The target is the bacterial small ribosomal subunit protein bS6.

Target sequence: MNKYEIMFIVKPDVEEDARNAIIENFKKVLTNTEGTVDNVNEWGLRDLAYEIKDYTKGYYVVLDTTTTPANIAEFERLSRINANMLRHLTLRRD

Starting binder sequence: SLKREIDRAAIKAIYKYGPDFLDIMMDLKEKYANVSPREFLKIMIKVMKEKLGLVYNFKKKEFEPANF

Computed backbone of the complex, before any changes:
């Protein structure tokens, strides 16, 4: 397993309960078979550096995770198709 | 590896310079997904200087302000 920093931006009009469900689902994906989510840091609602899909704000979440490349690939796949996600980024920490 | 160096430098800069660095990194990683790590670093250095006034310190492997 490798250590990753995962950062994503949720649309600002997504309600708190739906946003929490998104975060919990990603934690399940990142812990499938093996892996851990070592930290969840919600930076919260912030101005975007530039407009994305007519949004000027987004809800920023940062996850520290130790997981498999397979779980990362599934996270990235799900992030690309999630209508409530503006952007995502996976960086390797270790 | 250079790919991991880029990622570690990006993480440090994101925490130090905030969401603007992150937003640009998200763009660059999406737009330049198929370039070599060497080419990506060159692009990253150019863009971060132009948009945020940051320069890359090759010795420290970190971004820092391009003062003065």
């Amino acid at each position: 397993m490798n250590k990753y920093e995962i950062m994503f931006i949720v649309k600002p009009d997504v309600e708190e309960d739906a946003r929490n469900a998104i975060i919990e689902n990603f934690k399940k994906v990142l812990t499938n078979t093996e892996g851990t989510v070592d930290n969840v840091n919600e930076w919260g609602l912030r101005d975007l550096a530039y407009e994305i899909k007519d949004y000027t704000k987004g809800y920023y979440v940062v996850l520290d995770t130790t997981t498999t490349p397979a779980n990362i690939a599934e996270f990235e796949r799900l992030s690309r198709i999630n209508a409530n996600m503006l952007r995502h980024l996976t960086l390797r920490r270790d | 590896s250079l790919k991991r160096e880029i990622d570690r430098a990006a993480i440090k800069a994101i925490y130090k310079y905030g969401p603007d660095f992150l937003d640009i990194m998200m763009d660059l990683k999406e737009k330049y997904a198929n370039v070599s790590p060497r080419e990506f670093l060159k692009i990253m250095i150019k863009v971060m200087k132009e948009k945020l006034g940051l320069v890359y310190n090759f010795k420290k492997k970190e971004f820092e302000p391009a003062n003065f």

All structures and binding outcomes here are computed predictions, not measurements.

## Mutant 1

The binder's D27, in helix 2, hydrogen-bonds to and lies against the target's Y50 and forms a salt bridge with its R87. Would D27E likely weaken the binder's hold?

Unlikely; the predicted hold stays about the same. Glutamate keeps the Y50 contacts but loses the salt bridge, apparently at little cost. The starting design remains the running best.

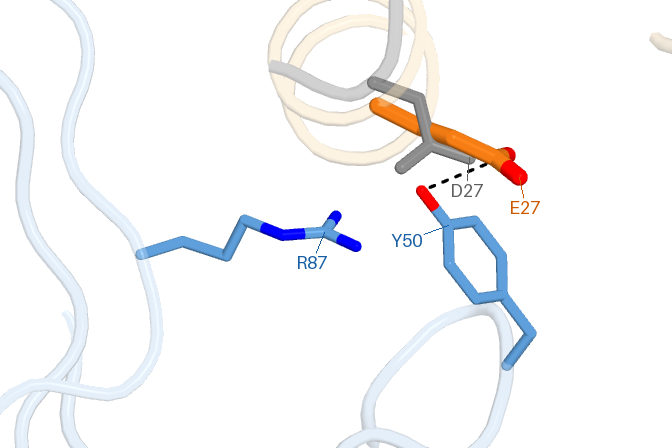
D27E is shown beside the target's Y50 and R87, with the old side chain gray, the new one orange and target residues blue. Dashes in these pictures mark polar contacts in a single prediction; the description keeps to bonds found in a majority of the models.

## Mutant 2

In helix 1, the binder's R4, R8 and I11 touch the target's R92, R93 and E5/L91/R93 respectively. Its M26 nestles among the target's M7, I9 and R87–L89. Does a mutant with R4M, R8Y, I11L and M26F bind better or worse than the running best?

Worse; predicted binding drops. M4, L11 and F26 keep the same partners, while Y8 leaves R93 and only grazes the target's R92. That loss may matter, but no mutation is isolated.

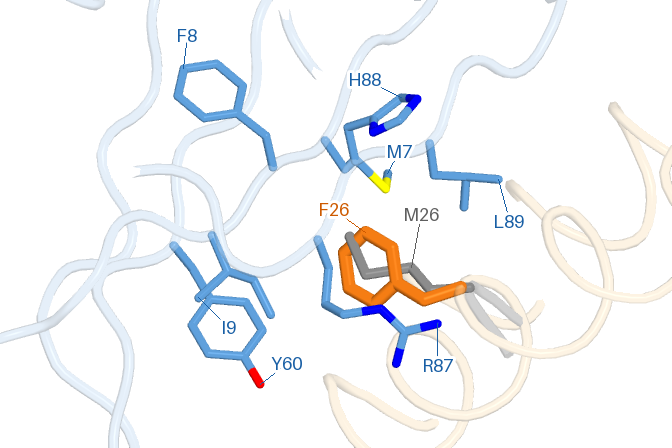
M26F is shown with the target's M7, I9 and R87–L89.

## Mutant 3

The binder's D7 rests on the target's L91 and R92, hydrogen-bonding to the R92 backbone. Binder residues I11 and Y15 both touch the target's E5, and K29 meets its L89. Do D7G, I11K, Y15H and K29M together gain affinity?

No, predicted affinity falls sharply, and no reliable bound arrangement emerges. Removing the side chain at 7 and putting a charge beside the target's L91 are plausible causes.

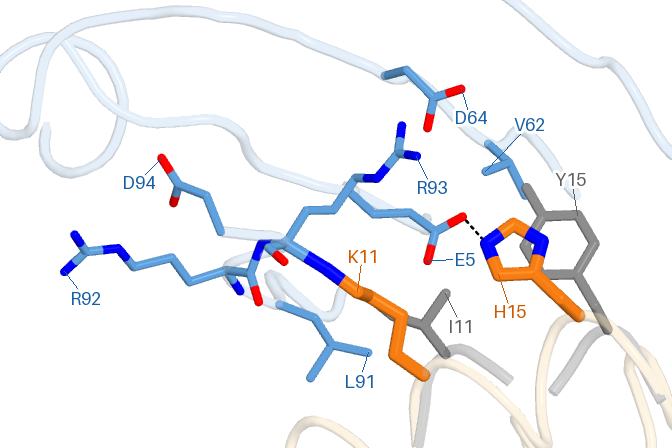
I11K and Y15H are shown near the target's E5, V62 and L91–D94.

## Mutant 4

The binder's L22 lies on the target's M7 and Y60, near M26 in its largely hydrophobic site. At the edges, the binder's R4 and K29 touch the target's R92 and L89. Do R4V, L22F, M26E and K29F help or hurt?

They hurt badly in the prediction. V4, F22 and F29 gain neighbors, but E26 keeps only the target's R87, taking a salt bridge that the binder's E30 loses. A carboxylate probably cannot replace methionine's hydrophobic packing, though the other mutations may contribute.

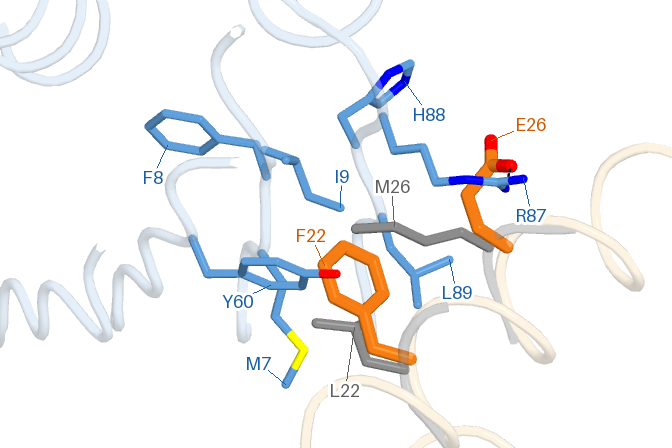
M26E and L22F are shown with the target's M7, I9, Y60 and R87–L89.

## Mutant 5

The binder's D7 touches the target's L91 and R92 and bonds to the latter's backbone. Would D7H likely compromise the hold?

Yes, the predicted hold weakens. Histidine keeps the hydrogen bond and L91 but no longer rests against R92. A small acid probably suits this arginine-rich edge better than a ring.

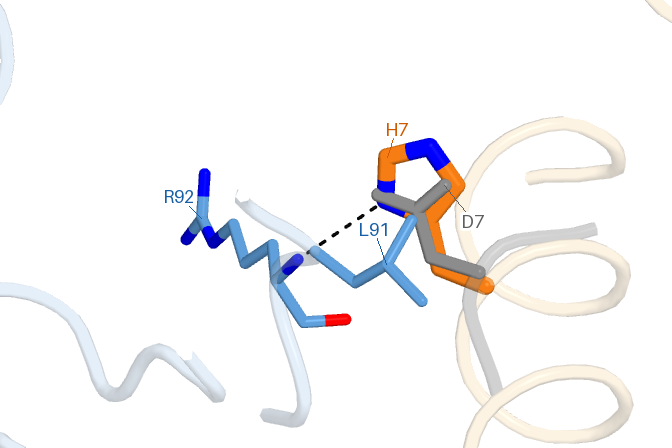
D7H is shown beside the target's L91 and R92.

## Mutant 6

The binder's D7 and I11 flank the target's L91, its P19 touches the target's W43, R46 and Y60, and its D27 holds Y50 and R87. Would a mutant with D7G, I11R, P19A and D27E bind better or worse?

Much worse, by prediction. R11 gains a salt bridge to the target's E5 but leaves L91, A19 keeps only Y60, and G7 and E27 hardly reach the target. One new charge pair apparently cannot repay so much lost packing.

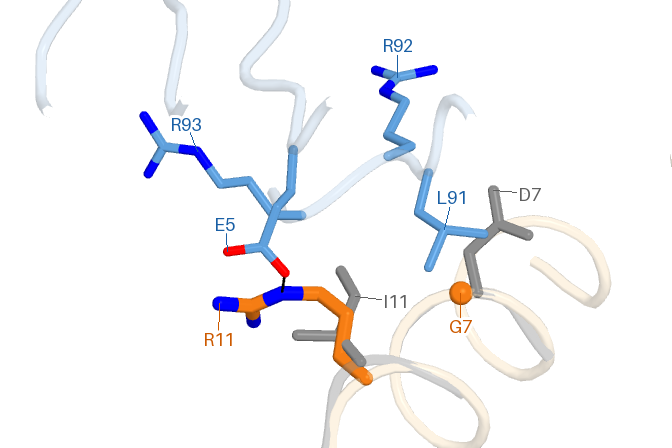
I11R and D7G are shown with the target's E5 and L91–R93.

## Mutant 7

The binder's D20, near the start of helix 2, only brushes the target's A49. Is D20F a gain-of-affinity mutation?

Yes, predicted affinity improves, making this the running best. F20 settles against A49, and the binder's R8 gains a hydrogen bond to the target's D94 backbone. The gain could come from the new contact or from removing an acid near the target's loop.

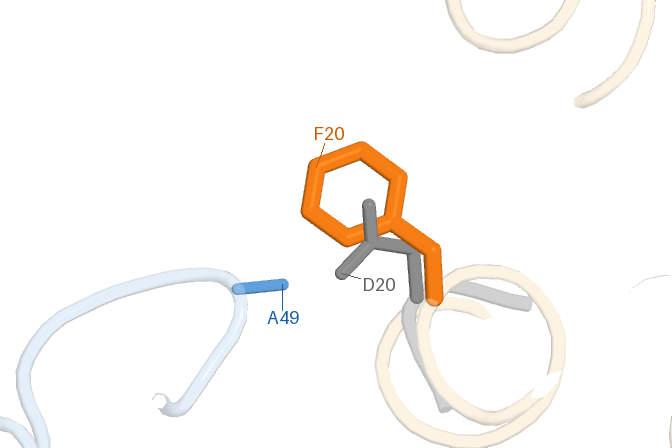
D20F is shown beside the target's A49.

## Mutant 8

In the running best, the binder's L22 sits on the target's M7, W43 and Y60. Does L22F help or hurt?

It hurts predicted binding greatly. The ring leaves W43 and reaches the target's I9, H88 and L89, but the binder's D23 stops packing against Y60 and its M26 loses M7. The extra bulk probably displaces neighbors that already fit.

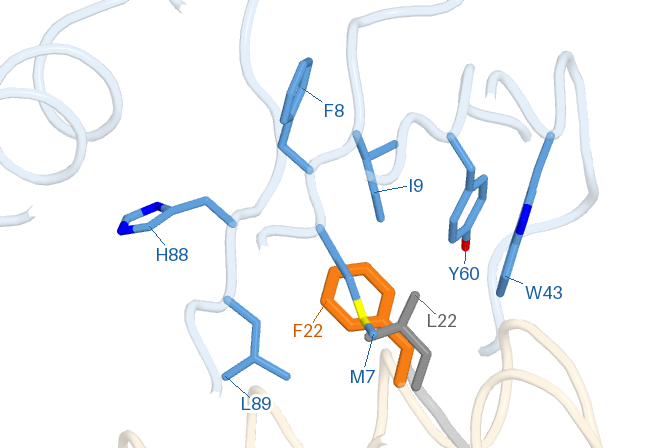
L22F is shown among the target's M7, I9, W43, Y60, H88 and L89.

## Mutant 9

The binder's D7 still lies against the target's L91 and R92, bonded to the R92 backbone. Would D7E likely loosen the hold?

Yes, the modelled hold loosens. Like histidine, glutamate keeps the bond and L91 but loses packing against R92. Since the charge is unchanged, aspartate's short reach seems to matter.

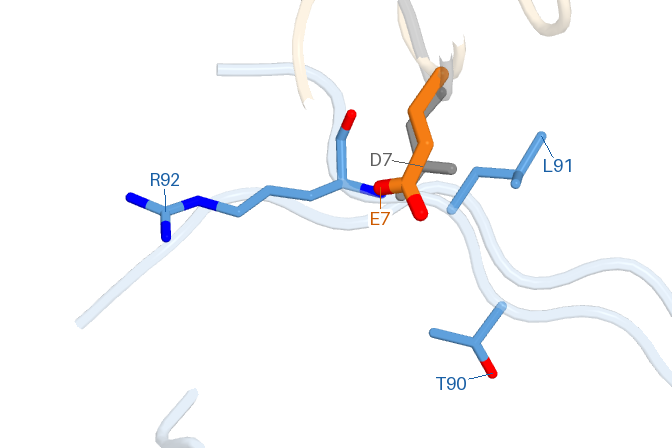
D7E is shown beside the target's T90, L91 and R92.

## Mutant 10

The binder's D23 touches the target's A49 and Y60 and hydrogen-bonds to both, while its backbone bonds to Y50. Does D23K bind better or worse than the running best?

Far worse in the prediction, which finds no dependable placement for the binder. A long, positive side chain may not fit beneath this target loop.

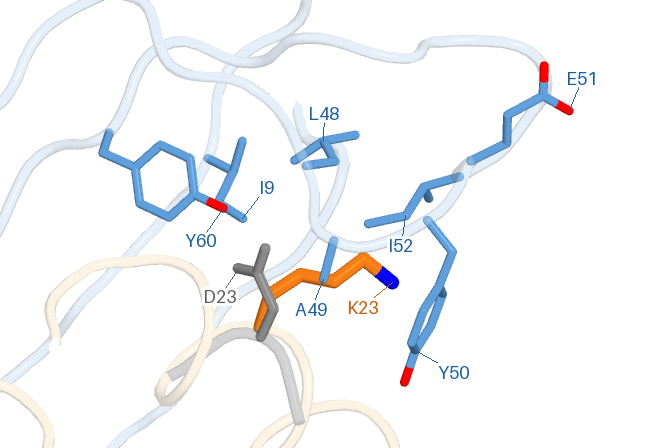
D23K is shown with the target's I9, L48–I52 and Y60.

## Mutant 11

The binder's F20 leans on the target's A49. Does F20P gain affinity?

Yes, predicted affinity rises, and this becomes the running best. Proline scarcely touches A49, so contacts do not explain the gain. It may stiffen the first turn of helix 2, where proline is well tolerated. Both improvements here lack the original acid.

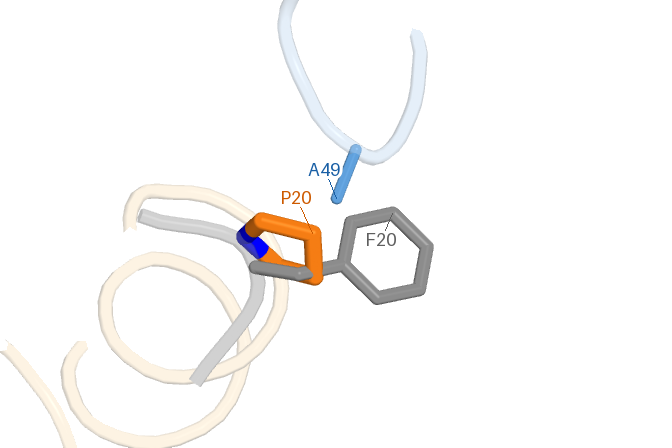
F20P is shown beside the target's A49.

## Mutant 12

The binder's Y15 touches and hydrogen-bonds to the target's E5, and its D23 bonds to the target's A49, Y50 and Y60. Its K16 and K60 make no lasting target contact. Do Y15H, K16R, D23A and K60T help or hurt?

They help predicted binding, and all four enter the running best. H15 keeps the E5 contacts, A23 touches only Y50, and R16 and T60 stay clear of the target. With hydrogen bonds lost, contacts offer no explanation. Alanine may favor the helix or avoid burying a charge, but no single mutation can take the credit.

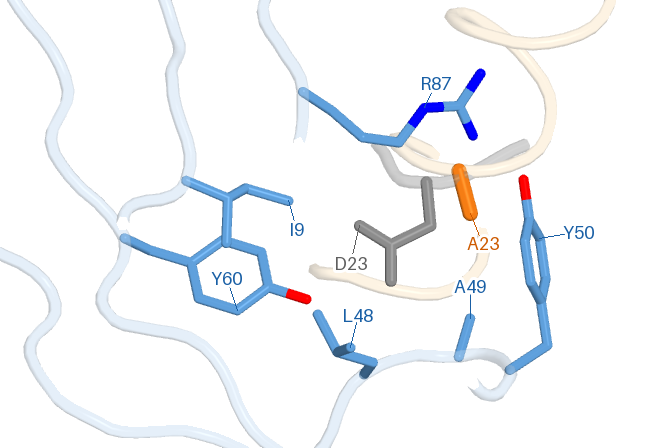
D23A is shown with the target's L48–Y50, Y60 and R87.

## Mutant 13

The binder's I14 and L22 share the target's M7, while its D27 and E30 both form salt bridges with the target's R87. Would I14M, L22F, D27S and E30D likely compromise the hold?

Yes, the predicted hold weakens severely. M14 and F22 touch more residues, but S27 and D30 lose steady contact, and the binder's M26 loses the target's I9. L22F was damaging alone, and losing both bridges probably adds to the harm.

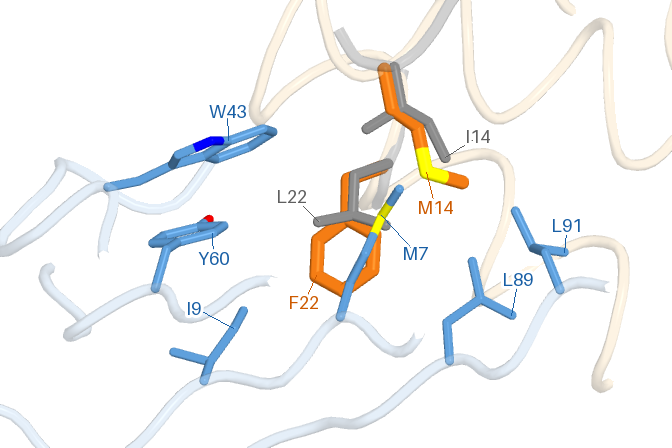
L22F and I14M are shown with the target's M7, I9, Y60, L89 and L91.

## Mutant 14

The binder's I11, I14, P19 and L22 cover a target patch including L91, M7, Y60 and L89. Does a mutant with I11M, I14V, P19A and L22K bind better or worse?

Predicted binding is far worse, with no trustworthy bound structure. Lysine at 22 is the likeliest suspect because it puts a charge on hydrophobic ground, though it is not tested alone.

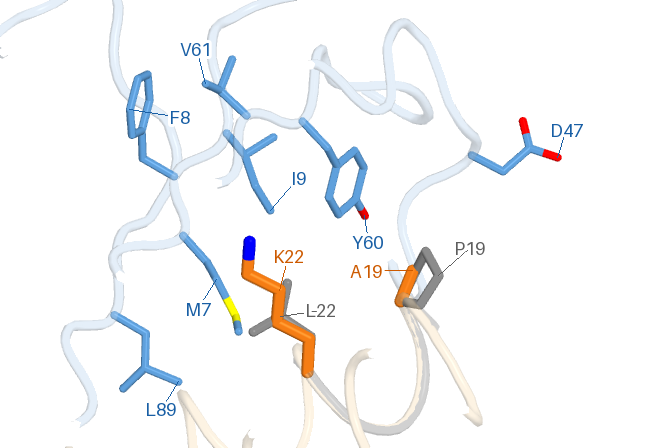
P19A and L22K are overlaid on the earlier design's pose, near the target's M7, I9, Y60 and L89.

## Mutant 15

The binder's R4 touches the target's R92, its A23 and D27 touch Y50, and its D27 and E30 pair with R87. Do R4W, A23V, D27S and E30K gain affinity?

No, computed affinity drops steeply. W4 keeps R92, V23 adds the target's A49, and S27 still bonds to Y50. However, both salt bridges vanish and K30 puts a positive charge beside R87, which probably repels it.

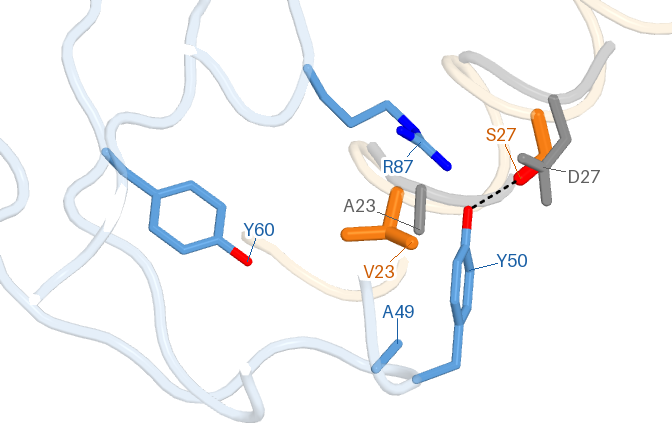
A23V and D27S are shown with the target's A49, Y50, Y60 and R87.

## Mutant 16

The binder's I11 fits among the target's E5, L91 and R93. Does I11L help or hurt?

It hurts predicted binding. Leucine has the same partners, but the binder's R8 no longer rests on R93. Isoleucine's branching close to the backbone may seat this part of helix 1 better.

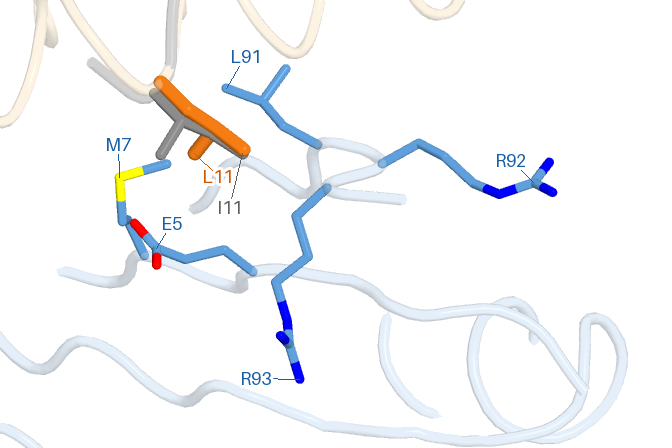
I11L is shown with the target's E5, M7 and L91–R93.

## Mutant 17

The binder's R8 holds the target's R93 and D94, its I14 touches M7, and its D27 and E30 pair with R87. Would R8V, I14V, D27E and E30H likely weaken the hold?

Yes, greatly, according to the prediction. V14 adds the target's W43 and E27 keeps its contacts, but V8 barely reaches the target and H30 loses its bridge. The losses at 8 and 30 seem the likeliest causes.

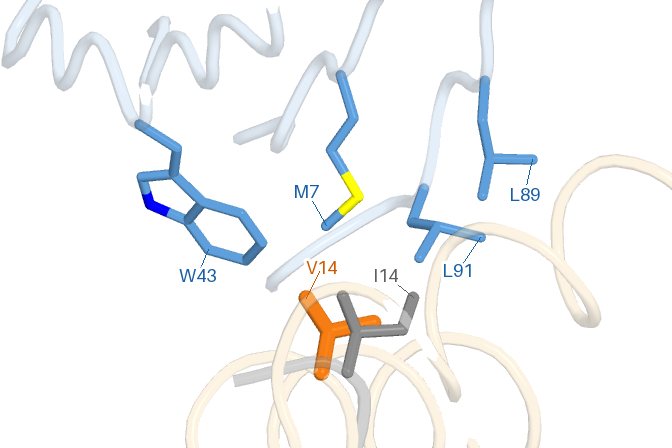
I14V is shown with the target's M7, W43, L89 and L91.

## Mutant 18

The binder's R4, I14, H15 and A23 touch the target's R92, M7, E5 and Y50 respectively. Does a mutant with R4I, I14F, H15A and A23L bind better or worse?

Much worse, as modelled. I4, F14 and L23 all gain partners, but A15 lets go of E5, and the binder's R8 and E30 lose their polar links. Bulkier side chains may shift the helices out of place.

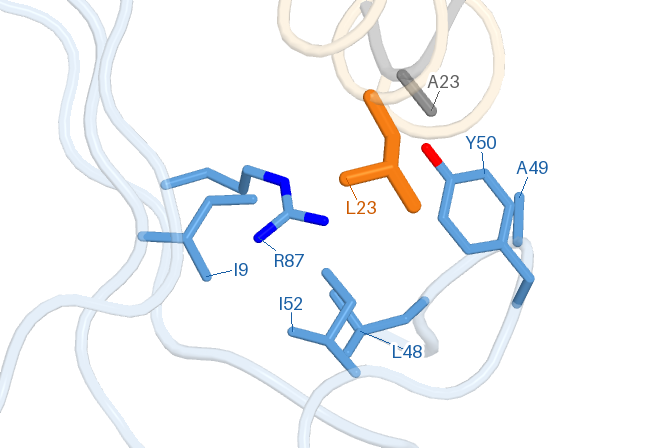
A23L is shown with the target's L48–Y50, I52 and R87.

## Mutant 19

The binder's D7 touches the target's L91 and R92, I14 its M7, D27 its Y50 and R87, and K29 its L89. Do D7E, I14M, D27R and K29L gain affinity?

No, predicted affinity falls a long way. L29 keeps L89, but E7 loses L91 and its hydrogen bond, M14 trades M7 for L91, and R27 faces R87 with a like charge. Repulsion probably compounds the harm seen with D7E alone.

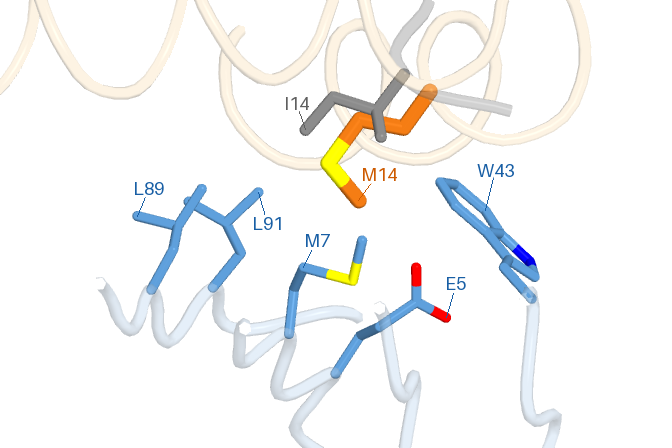
I14M is shown with the target's M7, W43, L89 and L91.

## What the predictions favor

The best design is mutant 12, which carries Y15H, K16R, D20P, D23A and K60T. It is predicted to bind far better than the start, with a confidently modelled interface.

Final binder sequence: SLKREIDRAAIKAIHRYGPPFLAIMMDLKEKYANVSPREFLKIMIKVMKEKLGLVYNFKTKEFEPANF

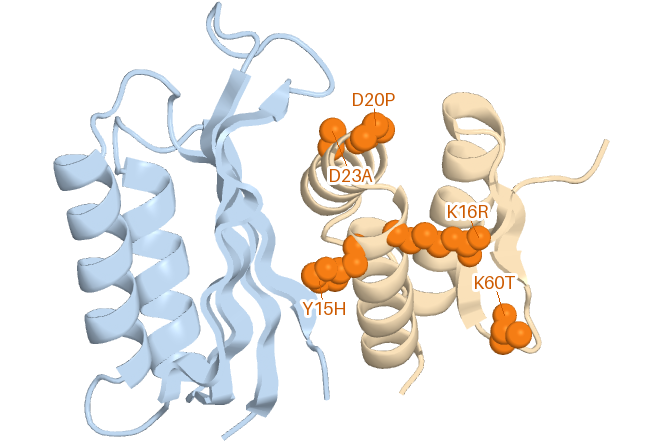
The final complex shows the target in pale blue, the binder in pale orange and side chains changed from the start as orange spheres.

The predictions favor well-fitted hydrophobic side chains over the target's strands. The binder's I11, I14, L22 and M26 cover the target's M7, I9, Y60, L89 and L91. Shape matters, since leucine at 11 and phenylalanine at 22 each do worse alone, and every mutant placing a charge at 11, 22 or 26 fares badly.

Around that center, they favor aspartate at binder position 7 for the target's R92 backbone, arginine at 8 for R93 and D94, and a hydrogen-bonding ring at 15 for E5. Acids at 27 and 30 suit the target's R87, although their support comes from combined mutations. Near the target's A49 and Y50, proline is preferred at binder position 20, and alanine works at 23.

The changes to avoid are lysine at 23, positive charges facing the target's R87, and bulk added to the center merely to touch more residues.